User: The target is a DUF2750 domain-containing protein.

Target sequence: MVNQNYKINQKEIDSLINSSPETRFEYAVKRIADWEKVWTIVDDAGNIGMLTDEAKNVIFPLWPFEEFAKLCCKDEFQRFKPLAIELSEFLENYLPDYEKKGYKFSVLPLPTGKGEIMEISMFKVALDSELDRIE

Starting minibinder: NSPDWVTYPLDPKQRRKALIQVAEAMAQEMSIDDAIALLEERKRENPEDADGRQEIIEILREIKANQ

Here is the predicted structure of the unmutated complex.
């Protein structure tokens, strides 16, 4: 029986923690395309956790694996839980709504370092390119 | 340094699926009875978010009933 659940190991996590934001972005796009799943966080009232910056942008955080999202669900953030979104649902239902609202993405934010904050259109280009490459 | 975290409601079409995942995660972390008690306390602390927590409580009750 084929195990369809990929679990990232600690060596891979440690490598990414010490990587540049660009490397983390490239890694995340590849893994999201490979596993067709996006992780984010939701609190125990059913509200999505978002980031804001000094310019008052609303920034949707995303991760390629649950284990990374869990790192941001500790201590005062314990009421947040990782939320799995299938890639097709993300592209059809989340992404268009967030783009219309003017949100940005933060890709692979960590407690020790900020994720790449980018326009949703740039994320779409990178993901589409990766999906085309692997088909 | 760190960006501030804020919360935004999910679109109703996405909400139920997300609440099921929250309930399942809580049931993995603690007993269902403890999860319900925690959510009841949090409803008192933050009444404006009570609807979501109540829905998770109902899902937890369904999970418990099927054990």
């Amino acid at each position: 029986m084929v195990n369809q659940n990929y679990k990232i190991n600690q060596k891979e996590i440690d490598s990414l923690i010490n990587s540049s934001p660009e490397t983390r972005f490239e890694y995340a796009v590849k893994r999201i395309a490979d596993w067709e799943k996006v992780w984010t966080i939701v609190d125990d009232a059913g509200n999505i956790g978002m980031l804001t910056d000094e310019a008052k942008n609303v920034i949707f955080p995303l991760w390629p694996f649950e284990e990374f999202a869990k790192l941001c669900c500790k201590d005062e953030f314990q009421r947040f839980k990782p939320l799995a979104i299938e890639l097709s649902e993300f592209l059809e239902n989340y992404l268009p709504d967030y783009e219309k609202k003017g949100y940005k993405f933060s890709v692979l934010p960590l407690p020790t370092g900020k994720g790449e904050i980018m326009e949703i259109s740039m994320f779409k280009v990178a993901l589409d390119s990766e999906l085309d490459r692997i088909e | 340094n760190s960006p501030d975290w804020v919360t935004y409601p999910l679109d109703p079409k996405q909400r139920r699926k997300a609440l099921i995942q929250v309930a399942e995660a809580m049931a993995q972390e603690m007993s269902i009875d403890d999860a319900i008690a925690l959510l009841e306390e949090r409803k008192r602390e933050n009444p404006e978010d009570a609807d979501g927590r109540q829905e998770i409580i109902e899902i937890l009750r369904e999970i418990k009933a099927n054990q």

Expert: Every structure and outcome here comes from computational prediction, not measurement.

User: Binder Tyr8 pairs its backbone with target Ile48 and rests against Met50 and Val58. Can I order Y8D without losing binding?

Expert: Yes, binding is predicted to improve, so this becomes the parent, the design later swaps build on. Asp8 keeps the backbone pairing and adds a salt bridge to target Lys101 and a hydrogen bond to Tyr103. These likely outweigh repulsion from the target's nearby Asp97.

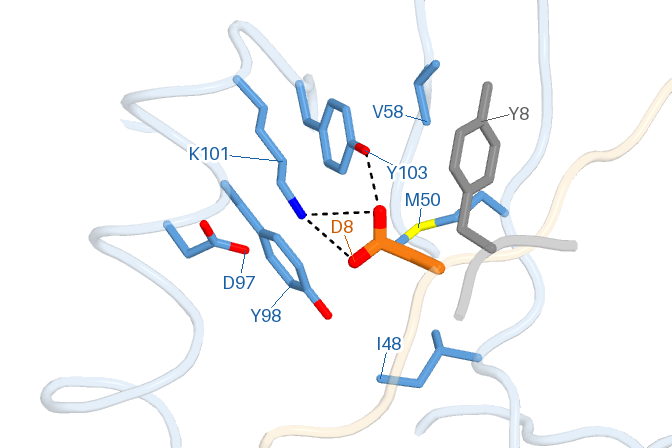
Y8D, with the old side chain gray, the new one orange, and target residues including Asp97, Lys101 and Tyr103 blue. In every panel, a dashed line is a polar contact in that particular model; only those that persist from model to model count as bonds in the text.

User: Besides those Asp8 contacts, binder Gln14 touches target Glu89, and binder Arg42 forms a salt bridge with target Asp44. Does D8E+Q14I+R42G improve or worsen binding?

Expert: It worsens predicted binding greatly. Glu8 keeps the same partners, Ile14 adds target Tyr94, and Gly42 loses the salt bridge. Glutamate's extra length or the lost bridge might matter, but this step cannot separate the swaps.

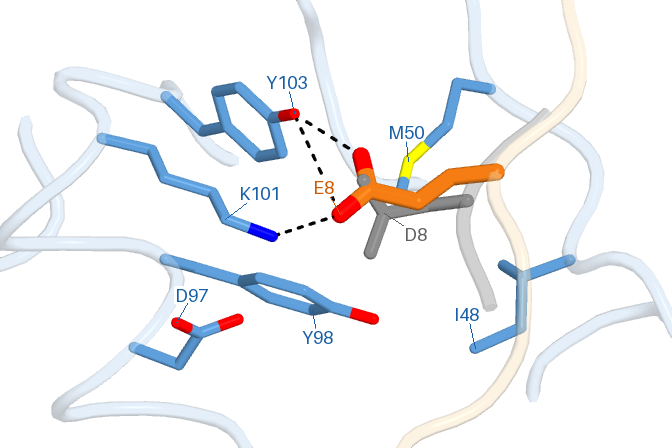
D8E beside target Met50, Lys101 and Tyr103.

User: Binder Asp11 touches target Asn93 and Tyr94, binder Asp49 touches target Ala45, and binder Arg44 has no steady partner. Would D11S+R44K+D49S be preferred over the parent?

Expert: No, neither is predicted to bind better, so the parent stays. Ser11 and Lys44 make no lasting contact, and Ser49 only grazes target Ala45, suggesting that the two aspartates' contacts are dispensable.

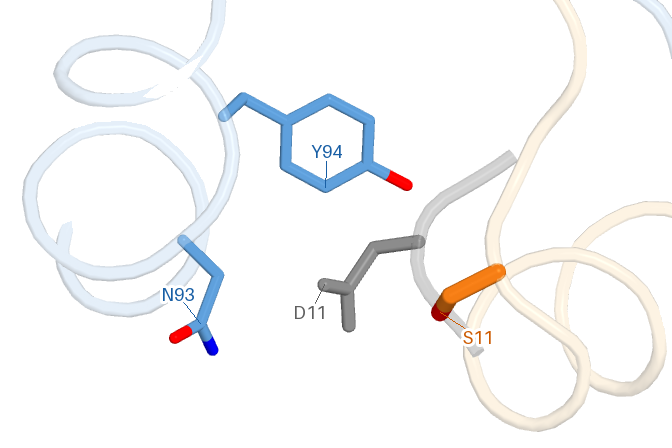
D11S near target Asn93 and Tyr94.

User: Binder Asp4 pairs its backbone with target Thr52, and binder Trp5 lies against target Phe77 and Phe80. What happens with D4N+W5Y+R42G, which also removes the arginine bridging to target Asp44?

Expert: Predicted binding stays put, and the parent is kept. Asn4 preserves the pairing, Tyr5 adds target Glu76 and a hydrogen bond to Arg79, and Gly42 loses contact. Gains may offset losses, or each swap may matter little.

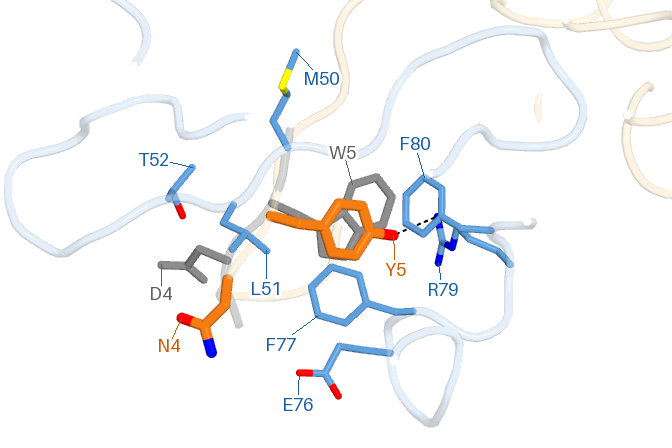
W5Y and D4N with target Thr52, Phe77, Arg79 and Phe80.

User: Binder Arg15 grazes target Ala45 and Gly46, binder Val22 touches target Val42, and binder Asp4 pairs with target Thr52. Is D4Q+R15W+V22K safe to order?

Expert: No, binding is expected to drop sharply. The binder cannot be placed reliably on the target, so there are no new contacts to explain why.

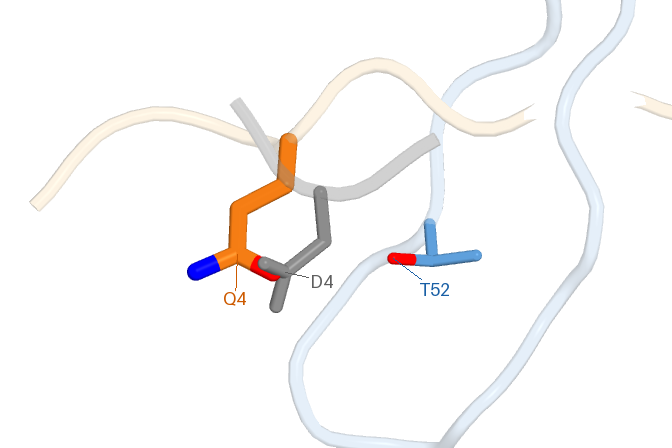
D4Q with target Thr52.

User: Binder Asp11 touches target Asn93, and its backbone hydrogen-bonds to target Tyr94. Does D11Y alone help or hurt?

Expert: It hurts predicted binding badly. Tyr11 keeps only the Asn93 contact. The serine variant gives up both partners at no apparent cost, so the likelier problem is fitting a bulky ring into this binder loop.

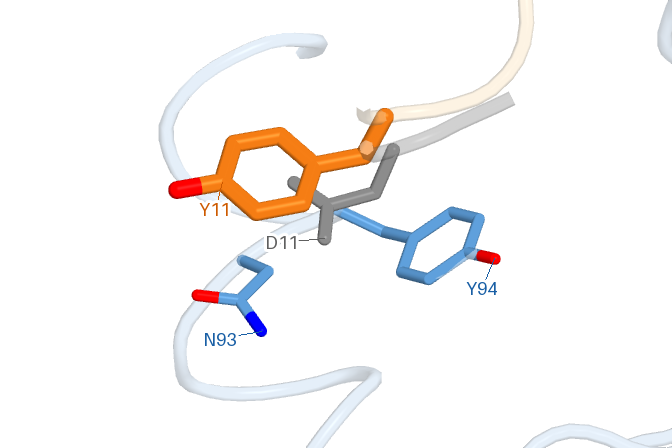
D11Y beside target Asn93 and Tyr94.

User: Binder Pro9 brushes target Asn47 and Ile48, binder Gln14 touches target Glu89, and binder Leu39 touches target Asp44. Would P9I+Q14Y+L39G be preferred over the parent?

Expert: Yes, it is predicted to bind better and becomes the parent. Ile9 settles against target Gly46 and Asn47. Tyr14 meets target Asn93 and Tyr94 and hydrogen-bonds to Asp97, while Gly39 loses contact. Binder Leu10 also gains a backbone hydrogen bond with target Gly46. That longer strand pairing may help, though no single swap can take the credit.

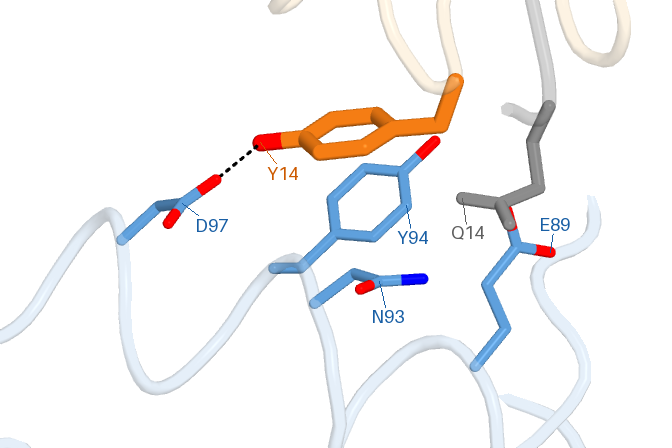
Q14Y with target Glu89, Asn93, Tyr94 and Asp97.

User: Binder Asp8 holds target Ile48, Lys101 and Tyr103. On the binder's first helix, Ala18 touches target Leu83, and Leu19 lies along target Asp44 to Gly46. What happens if I introduce D8N+A18L+L19Y?

Expert: Predicted binding falls steeply, and the binder shifts position. Asn8 loses the backbone pairing, salt bridge and Tyr103 hydrogen bond. Leu18 adds target Ile48, while Tyr19 retains only target Gly46. Both the missing charge and the bulkier helix face could contribute.

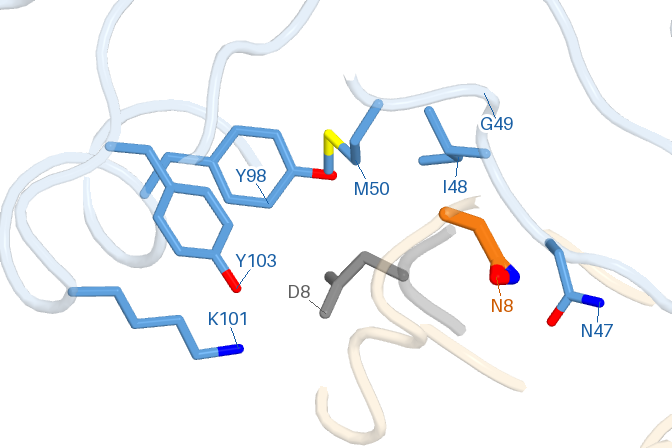
D8N with target Asn47, Ile48, Lys101 and Tyr103.

User: Binder Lys13 and Arg53 form salt bridges with target Asp97 and Asp44 respectively, and binder Gln21 hydrogen-bonds to the backbone of target Ala84. Can I order K13N+Q21W+R53H without risking binding?

Expert: No, a large loss is predicted, and no dependable bound arrangement emerges. Removing two positive charges and enlarging a hydrogen-bonding residue are plausible causes, but no contacts confirm this.

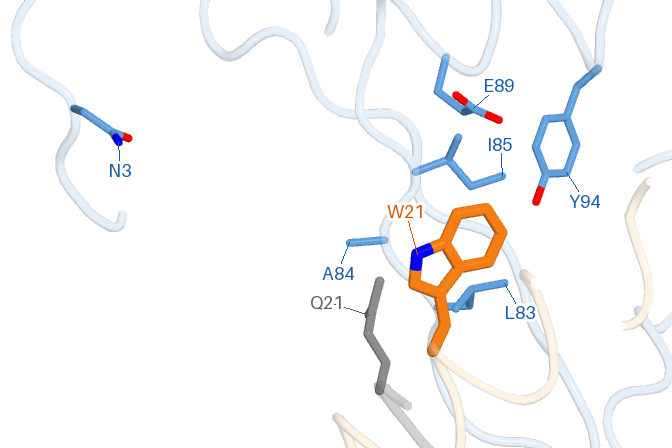
Q21W near target Leu83, Ala84 and Glu89.

User: Binder Trp5 touches target Phe77, Arg79 and Phe80, while binder Asp8 and Lys13 bridge to target Lys101 and Asp97. Does W5L+D8T+K13E improve or worsen binding?

Expert: It worsens computed binding. Leu5 still reaches both phenylalanines, and Thr8 keeps the backbone pairing, but both salt bridges and the hydrogen bond to target Tyr103 disappear. Those polar losses probably contribute.

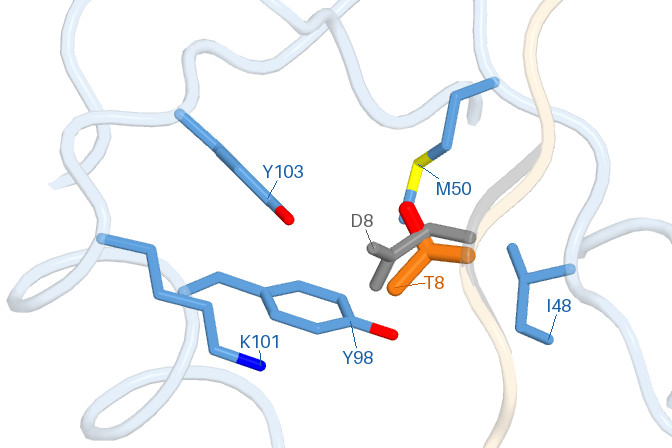
D8T beside target Ile48, Met50, Lys101 and Tyr103.

User: Binder Asp8 and Lys17 bridge to target Lys101 and Glu89, whereas binder Glu24 has no regular partner. Would D8V+K17E+E24V engage the target better than the parent?

Expert: No, the parent is predicted to bind better. Val8 keeps the backbone pairing and touches target Met50, but both bridges go, and Val24 stays clear of the target. Again, charge pairing seems to add something that backbone pairing cannot replace.

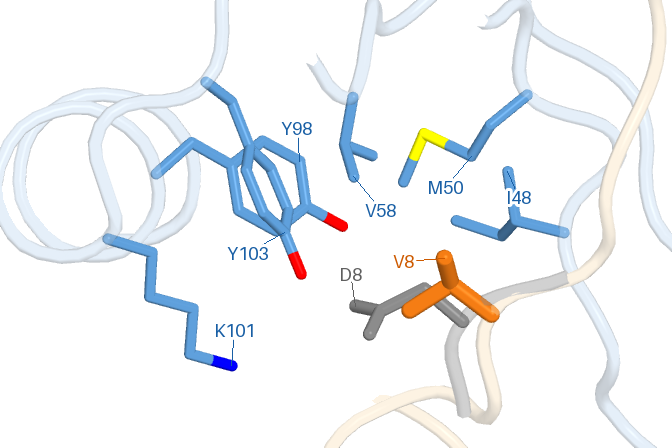
D8V with target Ile48, Met50, Val58 and Lys101.

User: Binder Val6 pairs its backbone with target Met50 and touches Thr52. Binder Arg15 touches target Gly46, and binder Glu24 is free. What does V6I+R15K+E24K do to binding?

Expert: Modelled binding decreases greatly. Ile6 keeps the pairing and adds target Val58, Lys15 only skims target Ala45 and Gly46, and Lys24 finds no partner. Some neighboring strand contacts rearrange, but the contacts do not explain so large a drop.

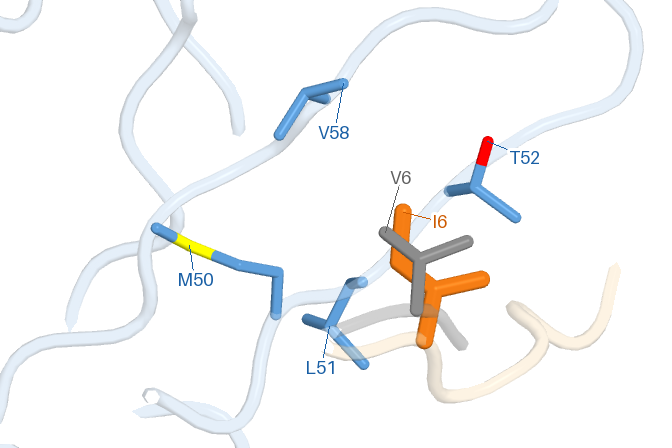
V6I beside target Met50, Thr52 and Val58.

User: In the binder, Trp5 touches target Phe77, Arg79 and Phe80, Ile9 touches target Gly46 and Asn47, and Tyr14 hydrogen-bonds to target Asp97. Can I order W5Y+I9P+Y14Q without losing binding?

Expert: Yes, binding is expected to improve, and this becomes the parent. Tyr5 keeps tryptophan's partners, adds target Glu76 and hydrogen-bonds to Arg79. Binder positions 9 and 14 return to their starting residues and make lighter contact. Tyrosine's ring and hydroxyl plausibly suit this aromatic and charged patch, but W5Y also appears in a neutral step and is never tested alone.

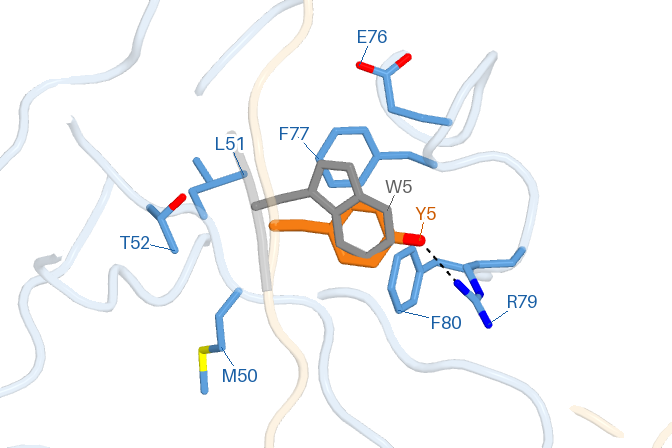
W5Y with target Glu76, Phe77, Arg79 and Phe80.

User: Binder Val6 sits against target Met50, Thr52 and Val58, binder Arg15 brushes target Ala45 and Gly46, and binder Ala18 touches target Leu83. Does V6E+R15K+A18R help or hurt?

Expert: It hurts predicted binding severely, and the binder moves. Glu6 loses its backbone pairing, Lys15 loses contact, and Arg18 reaches across to hydrogen-bond with target Gly46 and Tyr94. A charge on a largely nonpolar patch and a long side chain replacing alanine may each displace the strand.

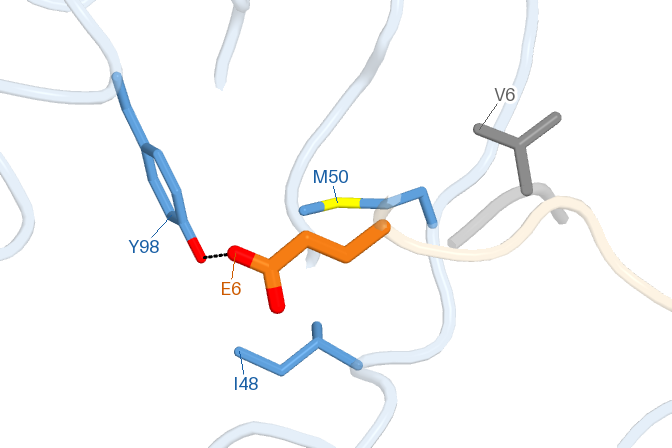
V6E near target Ile48, Met50 and Tyr98, with the old binder laid onto the new pose.

User: Binder Leu19, Val22 and Arg53 all meet target Asp44, the arginine through a salt bridge. Would L19N+V22S+R53M be preferred over the parent?

Expert: No, the parent is predicted to bind far better. Asn19 hardly reaches Asp44, and Met53 touches it without pairing charges. Ser22 hydrogen-bonds to target Lys81, which loses its bridge to binder Glu29. Lost nonpolar packing and lost charge pairs are both likely contributors.

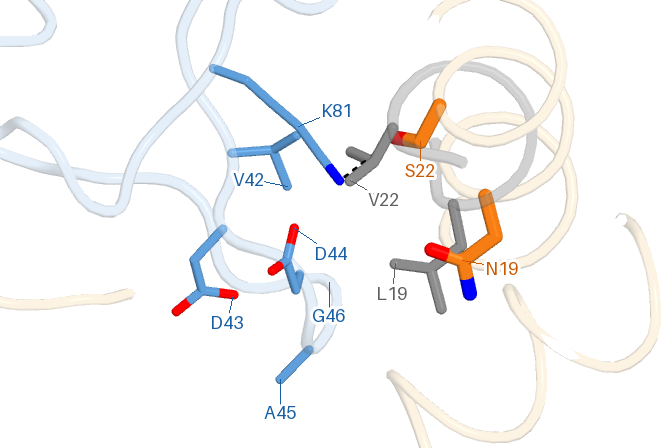
V22S and L19N with target Asp44, Ala45, Gly46 and Lys81.

User: Binder Ser2 makes no lasting target contact. What happens if I introduce S2T?

Expert: Predicted binding stays put, and the parent is kept. Thr2 makes no lasting contact either, probably because this end of the chain lies outside the interface.

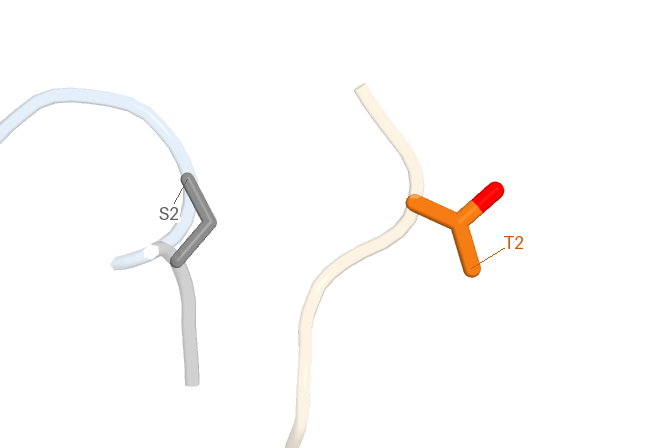
S2T, with the old binder laid onto the new pose and no target residue close enough to draw.

User: Which design ranks highest overall?

Expert: The one carrying W5Y+Y8D+L39G, which is predicted to bind far better than the start.

Its sequence: NSPDYVTDPLDPKQRRKALIQVAEAMAQEMSIDDAIALGEERKRENPEDADGRQEIIEILREIKANQ

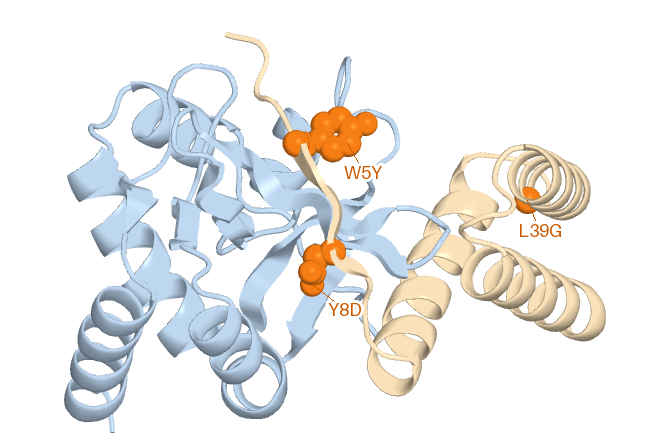
The whole final complex, target pale blue and binder pale orange, with side chains that differ from the start as orange spheres.

User: What does this target want from a binder?

Expert: The predictions favor a binder strand running along the target's strand, with the backbones of binder Val6, Asp8 and Leu10 paired to target Met50, Ile48 and Gly46. Aspartate at binder position 8 has the clearest support, as a short acid reaching target Lys101 and Tyr103. Every variant replacing it fares worse, though always alongside other swaps. Tyrosine at binder position 5 appears to suit the target loop from Glu76 to Phe80, and valine at 6 the patch around target Met50.

On the binder's helices, they favor a small Ala18 against target Leu83, nonpolar Leu19 and Val22 by target Asp44, and Gln21 bonding to target Ala84. Binder Lys17, Glu29 and Arg53 supply opposite charges for target Glu89, Lys81 and Asp44. These preferences are inferred from contacts and combined swaps, and the contribution of binder Gly39 remains unresolved.

The predictions argue against tyrosine at binder position 11 and, less directly, against bulk at 18 or 21, charge at 6, polar residues at 19 and 22, and acids at 13 or 17, which face the target's own acids.